# Mutating a nanobody against a GCN5-related N-acetyltransferase

The starting design is a 114-residue nanobody that sits across helices and strands of a GCN5-related N-acetyltransferase from Desulfocurvibacter africanus. All structures and binding outcomes here are computed predictions, untested by experiment.

Target sequence: MKIRPYTAEDAQEVLRIWYDASLISHDFVPAEFWEAERENIITIYVPLAETWVAEDAGRVVGFMALIQHVLGGLFVDPAHQGRGIGTALVEFAKARKGPLEVDVFTQNAGARSFYEKRGFRLRNETIHGPTGCPQLTMVMDQ

Starting nanobody: QVQLVESGGGLVQAEGSLRLSCLVSGDTNFYLIMGWYRQAPGKQREFVARIKAGIGESYADSVRGRFTISKDNSKKTLYLQMGSLQPEDTAVYYCRLLDSGDYWGQGTQVTVSS

This is the structural model for those sequences.
Amino acid sequence: MKIRPYTAEDAQEVLRIWYDASLISHDFVPAEFWEAERENIITIYVPLAETWVAEDAGRVVGFMALIQHVLGGLFVDPAHQGRGIGTALVEFAKARKGPLEVDVFTQNAGARSFYEKRGFRLRNETIHGPTGCPQLTMVMDQ
Amino acid sequence: QVQLVESGGGLVQAEGSLRLSCLVSGDTNFYLIMGWYRQAPGKQREFVARIKAGIGESYADSVRGRFTISKDNSKKTLYLQMGSLQPEDTAVYYCRLLDSGDYWGQGTQVTVSS
């Protein structure tokens, strides 16, 4: 497995992974929200952020978007879970940016557990305006 | 060179309203993360609100329902509409832009009298 910069050729796979993972992890948010955000994610967020893909055997299996030390998104293809891809992405990001920050939906227990195991701790709670759902801002050691 | 300049602060009575503005100049991709923070005397700077591209806005619980963050891309301006102001909202308010760099404004004073 190799972590490399995102390029425009990755757009379809990155969008698919983002959408599939979001529907599974955020089933408390209507699917219409994720469908409406597809274009913004691939035309604005991913190209403009510092985006890295995880590649295995020529296939994109995960990605992350960094904005300085903020982990703006980290997604693993649901078909490739349990292979340490998320951990590899976090460690790569930490090596480049130092201590990281992430927002997770409070109701996404899997993501909360994942980040807690990687040394993230709750800093504050927020409300995501478009969905009305609560989020946690979690940070690695200061 | 990216610069952020806040305006719209001042003295206001409790339950009043203010609208803060943050004008962004220079080469920047202000579509990523823009936000407001505040610092009261003797306290640490705290998060108030932010907009993340593709994700939307988020608010500190203490300002939920009272404050609204928005932006106008054509004017390169971030706004914070503050309603139902209370004395504990008294602080210097800072604009922040996080994209290819981490930029802060110099702040604007908001003072809420009882």
């Amino acid at each position: 497995m190799k972590i490399r910069p995102y390029t425009a050729e990755d757009a379809q796979e990155v969008l698919r992974i983002w959408y599939d993972a979001s529907l599974i992890s955020h089933d408390f948010v209507p699917a219409e929200f994720w469908e409406a955000e597809r274009e913004n994610i691939i035309t604005i967020y991913v190209p403009l952020a510092e985006t890295w893909v995880a590649e295995d055997a020529g296939r994109v299996v995960g990605f992350m978007a960094l904005i300085q030390h903020v982990l703006g998104g980290l997604f693993v293809d649901p078909a490739h879970q349990g292979r340490g891809i998320g951990t590899a992405l976090v460690e790569f990001a930490k090596a480049r940016k130092g201590p990281l920050e992430v927002d997770v939906f409070t109701q996404n227990a899997g993501a909360r557990s994942f980040y807690e195991k990687r040394g993230f701790r709750l800093r504050n709670e927020t409300i995501h305006g478009p969905t009305g759902c609560p989020q946690l801002t979690m940070v690695m050691d200061q | 060179q990216v610069q952020l300049v806040e305006s719209g602060g001042g003295l206001v009575q409790a339950e009043g309203s203010l609208r803060l503005s943050c004008l962004v100049s220079g080469d920047t991709n202000f579509y990523l993360i823009m936000g407001w923070y505040r610092q009261a005397p003797g306290k640490q700077r705290e998060f108030v609100a932010r907009i993340k591209a593709g994700i939307g806005e988020s608010y500190a619980d203490s300002v939920r329902g009272r404050f609204t963050i928005s932006k106008d891309n054509s004017k390169k301006t971030l706004y914070l509409q503050m309603g139902s102001l209370q004395p504990e909202d008294t602080a210097v308010y800072y604009c922040r832009l996080l994209d290819s760099g981490d930029y802060w404004g110099q702040g604007t004073q908001v003072t809420v009298s009882s």

Numbering is sequential along each chain and follows no antibody scheme. In CDR1, Leu32 and Ile33 cover a hydrophobic patch formed by target Leu48, Ala49, Ile67 and Val70. Leu98 of CDR3 joins them, while Asp99 and Ser100 make backbone hydrogen bonds to target Gln68. In CDR2, Arg50 and Lys52 form salt bridges with target Asp103, and the main chain of Glu57 and Tyr59 pairs with that of target Gly129 and Ile127.

## 1. Leu98 to Tyr and Asp99 to His

Leu98 rests on target Ile67, Gln68 and Val70, and Asp99 hydrogen-bonds to that glutamine. Consider Tyr98 with His99, a pair predicted to worsen binding greatly. No reliable pose emerges, so contacts cannot explain the result. The starting sequence remains the working design.

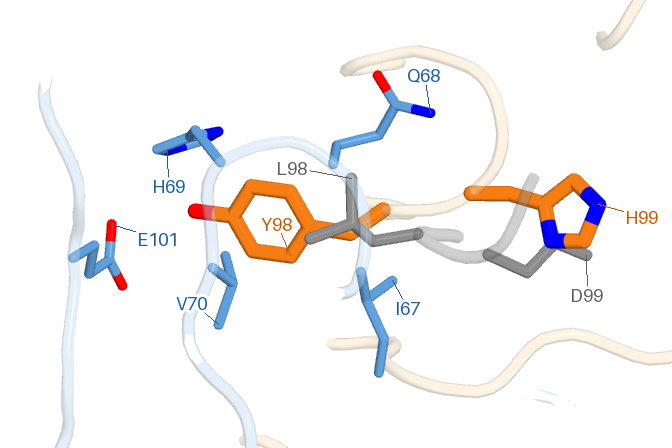
Leu98 to Tyr and Asp99 to His, with old side chains gray, new ones orange, and target residues including Ile67, Gln68 and Val70 blue. Throughout, dashed lines are the polar contacts of just the one model drawn; some don't hold up in repeat predictions, and the text doesn't count them.

## 2. Asn29 to Ser and Ile55 to Trp

Asn29 has no lasting target contact, and Ile55 makes only a backbone hydrogen bond to target His128. Our model estimates that the two mutations boost binding greatly. Trp55 keeps that bond, lies against target Trp34, Phe105 and His128, and hydrogen-bonds to target Gln135. Ser29 finds no steady partner, so the indole's fit among aromatic residues is a plausible cause, though this mutant cannot separate the two changes. Both enter the working design.

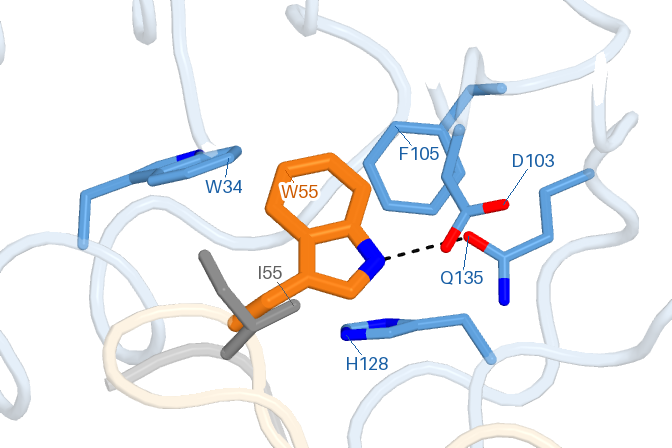
Ile55 to Trp, with target Trp34, Phe105, His128 and Gln135.

## 3. Gly54 to Pro

Gly54 grazes target Glu37, Ile41 and Tyr45. Scoring proline here suggests much poorer binding. Pro54 settles against target Ile41 and Tyr45, but Trp55 loses its packing on target His128 and its bond to target Gln135. The stiffer backbone may misalign the tryptophan. Gly54 stays.

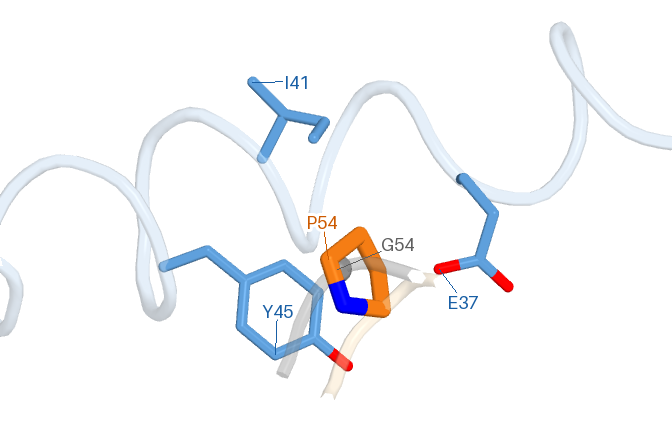
Gly54 to Pro, with target Glu37, Ile41 and Tyr45.

## 4. Tyr31 to Leu

Tyr31 leans on target Leu48. Versus the working design, the leucine mutant is predicted to bind about equally well. Leu31 has no steady contact, which suggests that this packing contributes little at this stage. Tyr31 is retained.

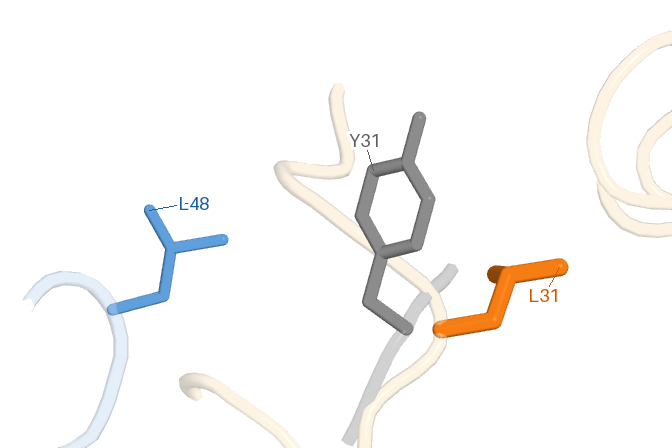
Tyr31 to Leu, with target Leu48.

## 5. Trp55 to Val

Trp55 contacts target Trp34, Phe105, His128 and Gln135. Given valine instead, the binder is expected to bind far worse. Only the backbone bond to target His128 survives, presumably because valine is too short to reach the aromatic patch. This supports Trp55 as the main source of the gain in mutant 2, and it stays.

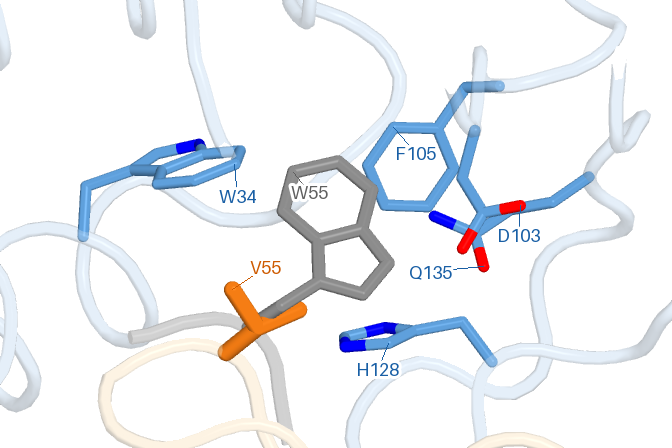
Trp55 to Val, with target Trp34, Phe105, His128 and Gln135.

## 6. Leu32 to Arg and Asp99 to Tyr

Leu32 touches target Leu48 and Ile67, and Asp99 bonds to target Gln68. Consider Arg32 with Tyr99, which sharply worsens modelled binding. Arg32 keeps both contacts and bonds to the backbone of target Tyr45, while Tyr99 loses the backbone bond to the glutamine. Either that loss or a charge on the hydrophobic patch could be responsible. Neither mutation is kept.

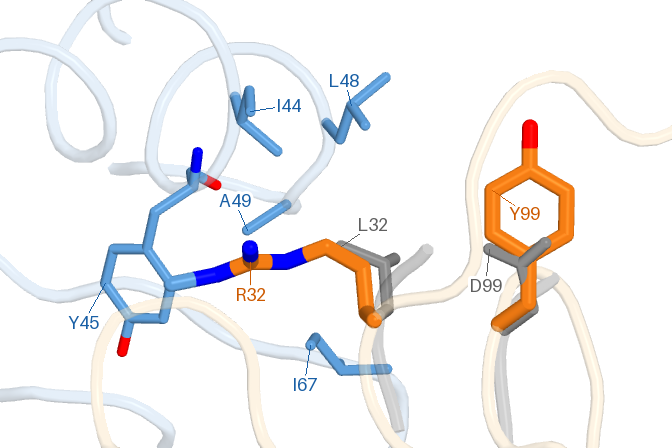
Leu32 to Arg and Asp99 to Tyr, with target Tyr45, Leu48 and Ile67.

## 7. Trp55 to Ser and Arg96 to Thr

Trp55 occupies the aromatic patch, while Arg96 only brushes target His69. Our model estimates that this pair greatly diminishes binding, and it finds no dependable pose. Losing the indole probably matters, as in mutant 5, but the share of Thr96 is unknown. Both are dropped.

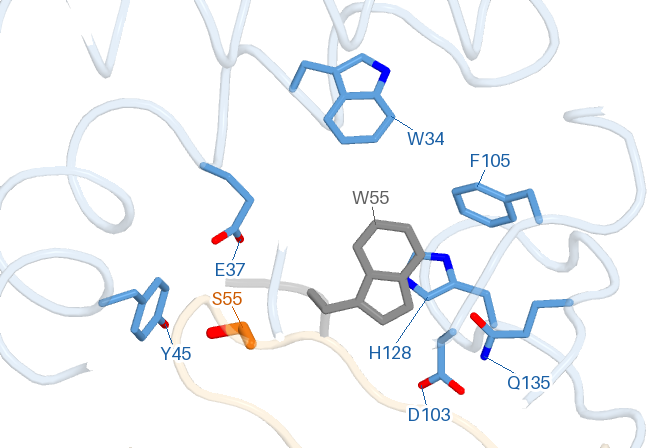
Trp55 to Ser, overlaid on the earlier design's pose, with target Trp34, Phe105 and His128.

## 8. Tyr31 to Phe and Glu57 to Ile

Tyr31 touches target Leu48, and Glu57 lies along target Gly129 and Pro130, pairing backbones with the glycine. Scoring the double mutant suggests far poorer binding. Phe31 has no steady contact, Ile57 loses the pairing, and Trp55 stops packing against target Phe105 and His128. Since position 31 tolerates leucine, the likelier cause is a branched isoleucine disturbing CDR2. The working design is unchanged.

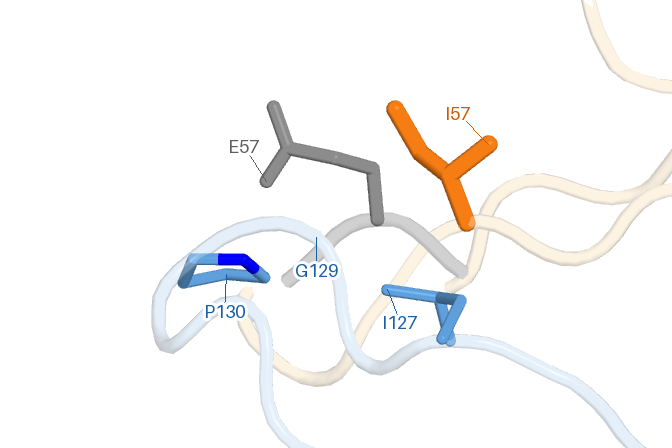
Glu57 to Ile, with target Ile127, Gly129 and Pro130.

## 9. Leu98 to Ile

Leu98 covers target Ile67, Gln68 and Val70. Versus the working design, the isoleucine mutant has about the same predicted affinity. Ile98 keeps the first two contacts, so a similarly sized aliphatic side chain seems sufficient. Leu98 stays.

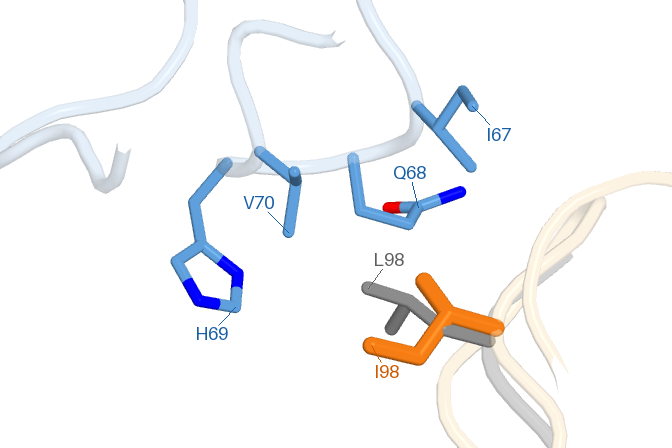
Leu98 to Ile, with target Ile67, Gln68, His69 and Val70.

## 10. Ser100 to Gly

Ser100 makes a backbone hydrogen bond to target Gln68. Given glycine, the binder is expected to bind much as before. The bond persists, apparently needing no help from the hydroxyl. The mutation is not carried forward.

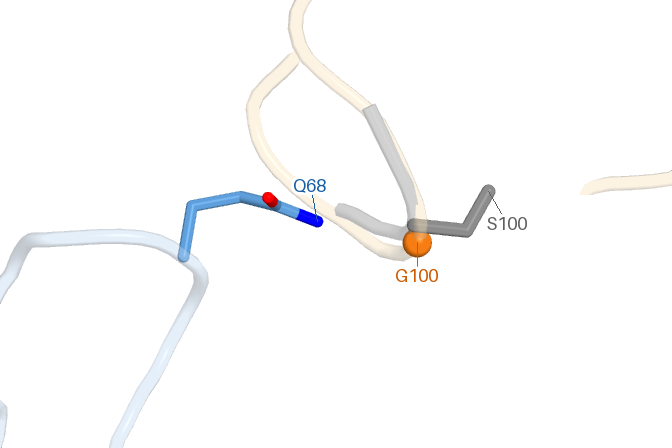
Ser100 to Gly, with target Gln68.

## 11. Leu98 to Ala

Leu98 still meets target Ile67, Gln68 and Val70. Consider alanine here, which worsens predicted binding. Ala98 only skims target Ile67, and although CDR1 rearranges its contacts, a methyl group probably leaves this surface underfilled. Leucine is retained.

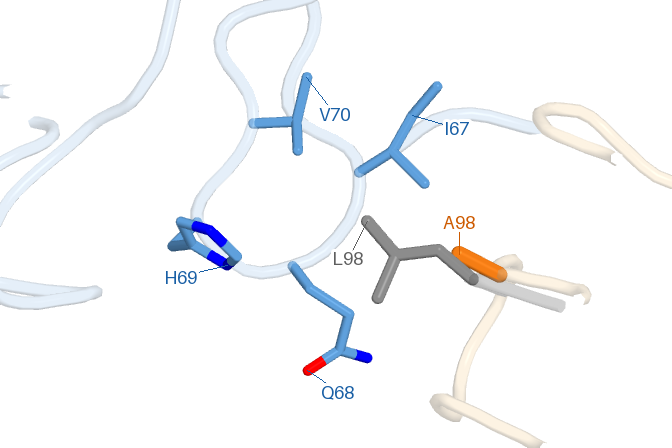
Leu98 to Ala, with target Ile67, Gln68, His69 and Val70.

## 12. Met34 to Thr

The binder's Met34 has no steady contact with the target. Our model estimates that threonine here boosts binding. Thr34 has no such contact either, and Leu98 loses its packing on target Ile67, so the contacts do not explain the gain. An indirect effect on loop position is possible. Thr34 joins the working design.

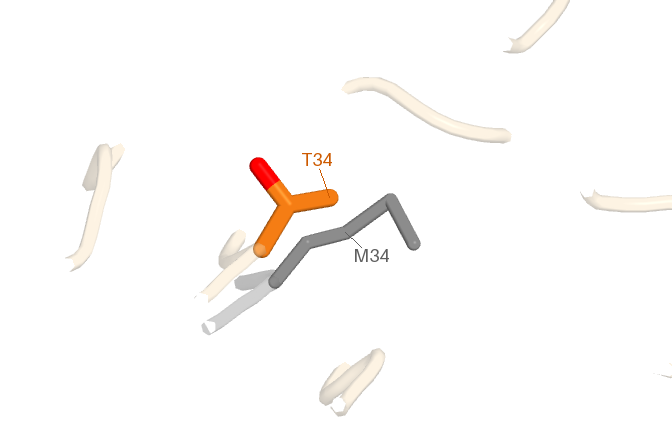
Met34 to Thr, with no target residue near enough to draw.

## 13. Ile33 to Gly

Ile33 sits against target Ile67 and Val70. Scoring glycine here suggests much poorer binding. Both contacts vanish, as do the hydrogen bonds from Arg50 to target Thr137 and from Asp99 to target Gln68. Ile33 appears to be a hydrophobic anchor that also steadies the surrounding interface, and it stays.

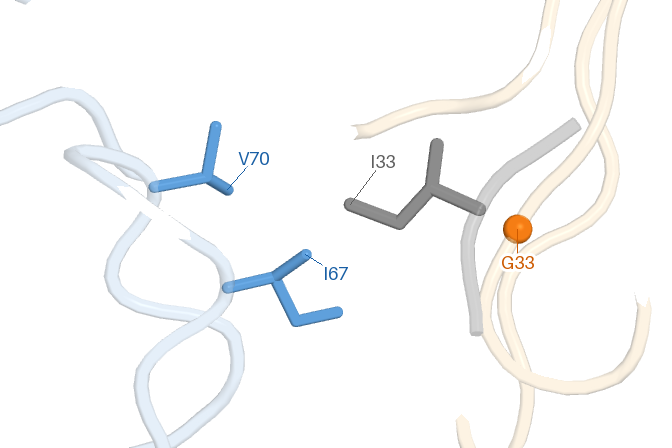
Ile33 to Gly, with target Ile67 and Val70.

## 14. Tyr31 to Trp

Tyr31 now touches target Ile44 and Leu48. Versus the working design, the tryptophan mutant is predicted to bind worse. Trp31 loses both contacts to Phe30, while Ser29 leaves target Leu48 and Ala53 leaves target Tyr45. Because Leu31 loses contact harmlessly in mutant 4, the cost may lie in bulk that rearranges the loops. Tyr31 stays.

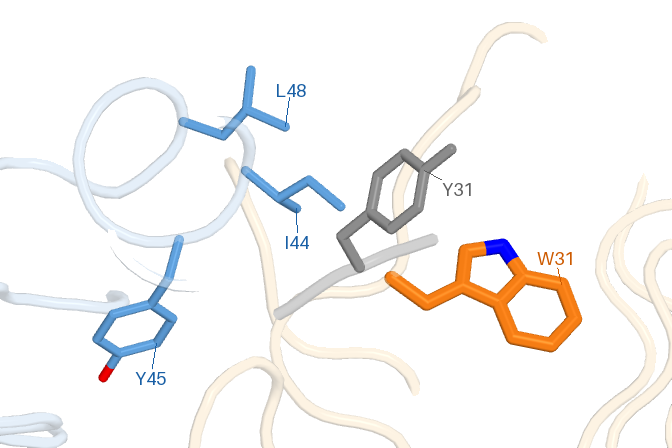
Tyr31 to Trp, with target Ile44, Tyr45 and Leu48.

## 15. Tyr31 to Glu and Gly54 to Lys

Tyr31 rests on target Ile44 and Leu48, and Gly54 lightly meets a surface including target Trp34 and Tyr45. Given both mutations, the binder is expected to bind far worse. Glu31 keeps its contacts and Lys54 makes only glancing ones, but Trp55 loses target Phe105 and Gln135. As with Pro54, replacing glycine may displace the tryptophan, although the charge of Glu31 could also hurt. Neither is kept.

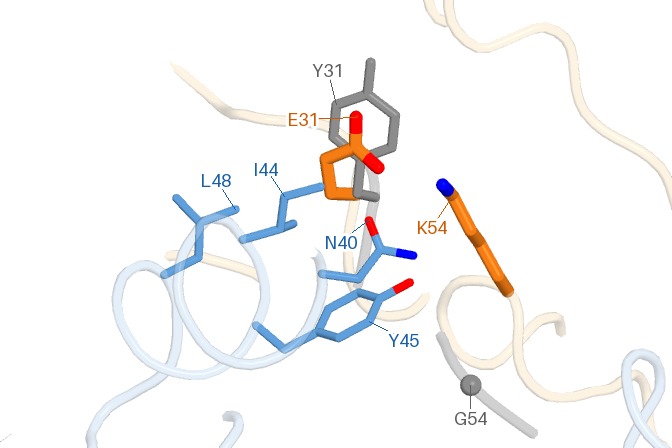
Tyr31 to Glu and Gly54 to Lys, with the old binder overlaid on the new pose beside target Asn40, Ile44, Tyr45 and Leu48.

## 16. Ser58 to Asn and Leu98 to Phe

Ser58 bonds to target Gln135, and Leu98 now rests on target Gln68. Consider Asn58 with Phe98, which worsens computed binding. Asn58 adds a bond to target Thr126 and Phe98 spreads from target Ile67 to Val70, but Arg50 loses its bond to target Thr137 and Ser29 leaves target Leu48. The larger side chains may gain local contact at the expense of overall fit. Both are dropped.

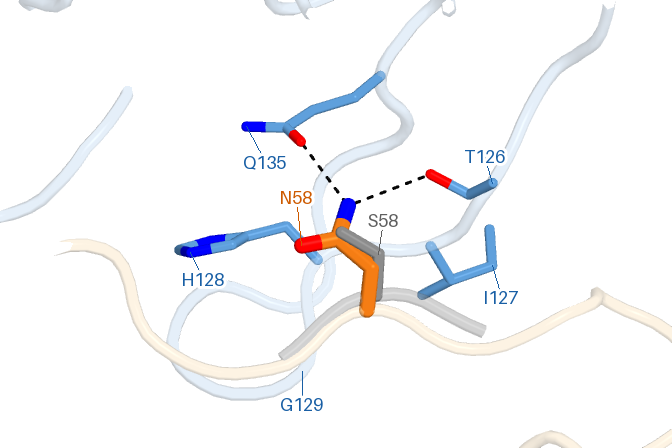
Ser58 to Asn, with target Thr126, Ile127, His128 and Gln135.

## 17. Leu98 to Phe and Ser100 to Asn

Both original residues contact target Gln68. Our model estimates that this pair diminishes binding. Phe98 spreads as before, the backbone bond to target Gln68 shifts from position 100 to Gly101, and Ser29 again leaves target Leu48. The repeat casts suspicion on Phe98, though it is not tested alone. The working design stands.

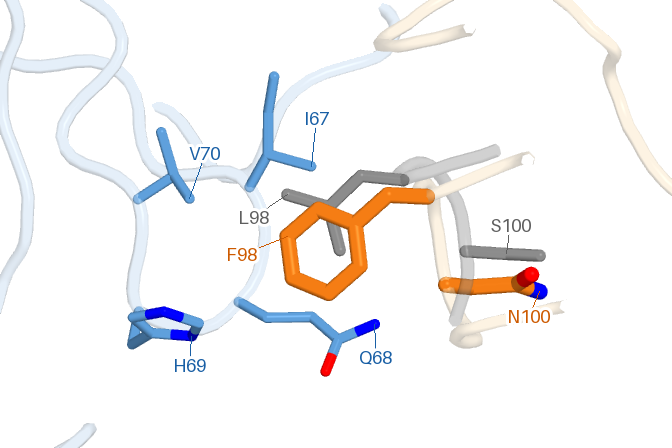
Leu98 to Phe and Ser100 to Asn, with target Ile67, Gln68, His69 and Val70.

## 18. Gly56 to Ala and Ser100 to Asp

Gly56 grazes target Phe33 and Pro130, and Ser100 bonds to target Gln68. Scoring the pair suggests far poorer binding. Ala56 makes little contact, Asp100 loses the bond, and Trp55 no longer packs against target His128. Reduced backbone freedom in CDR2 or the new charge in CDR3 could be the cause. Neither mutation is kept.

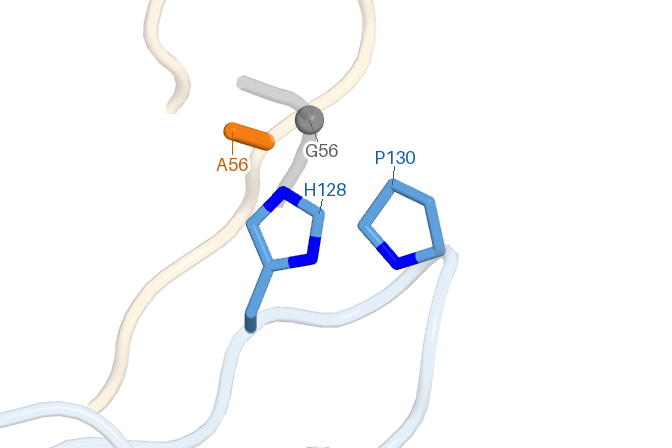
Gly56 to Ala, with target His128 and Pro130.

## The resulting design and the target's preferences

The best design is mutant 12, carrying Asn29 to Ser, Met34 to Thr and Ile55 to Trp. It is predicted to bind far better than the start, with a confidently modelled interface.

Final nanobody: QVQLVESGGGLVQAEGSLRLSCLVSGDTSFYLITGWYRQAPGKQREFVARIKAGWGESYADSVRGRFTISKDNSKKTLYLQMGSLQPEDTAVYYCRLLDSGDYWGQGTQVTVSS

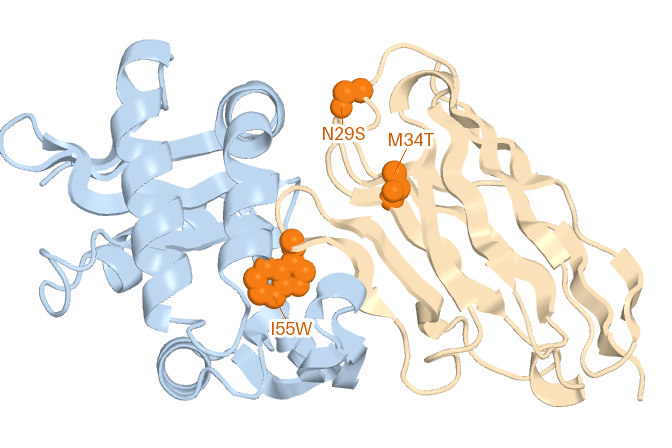
The final complex, with the target pale blue, the binder pale orange and the mutated side chains as orange spheres.

The predictions favor tryptophan at binder position 55, where it ends up against target Asp103, Phe105 and His128 and bonded to target Gln135. Gly54, and possibly Gly56, appear to let it sit properly. The best design also keeps the backbone pairing of Glu57 and Tyr59, and the salt bridges from Arg50 and Lys52 to target Asp103, although no mutant tests those two basic residues.

Around target Leu48, Ile67 and Val70, the predictions favor aliphatic side chains: Ile33, leucine or isoleucine at 98, and probably Leu32. Serine or glycine at 100 preserves the backbone bond to target Gln68, and Thr34 is preferred to methionine for reasons that remain unclear.

They argue against shrinking binder positions 33, 55 or 98, replacing Gly54, or placing tryptophan at 31. Less certainly, since the evidence comes from double mutants, they disfavor aromatic rings at 98 and new charges on the hydrophobic patch.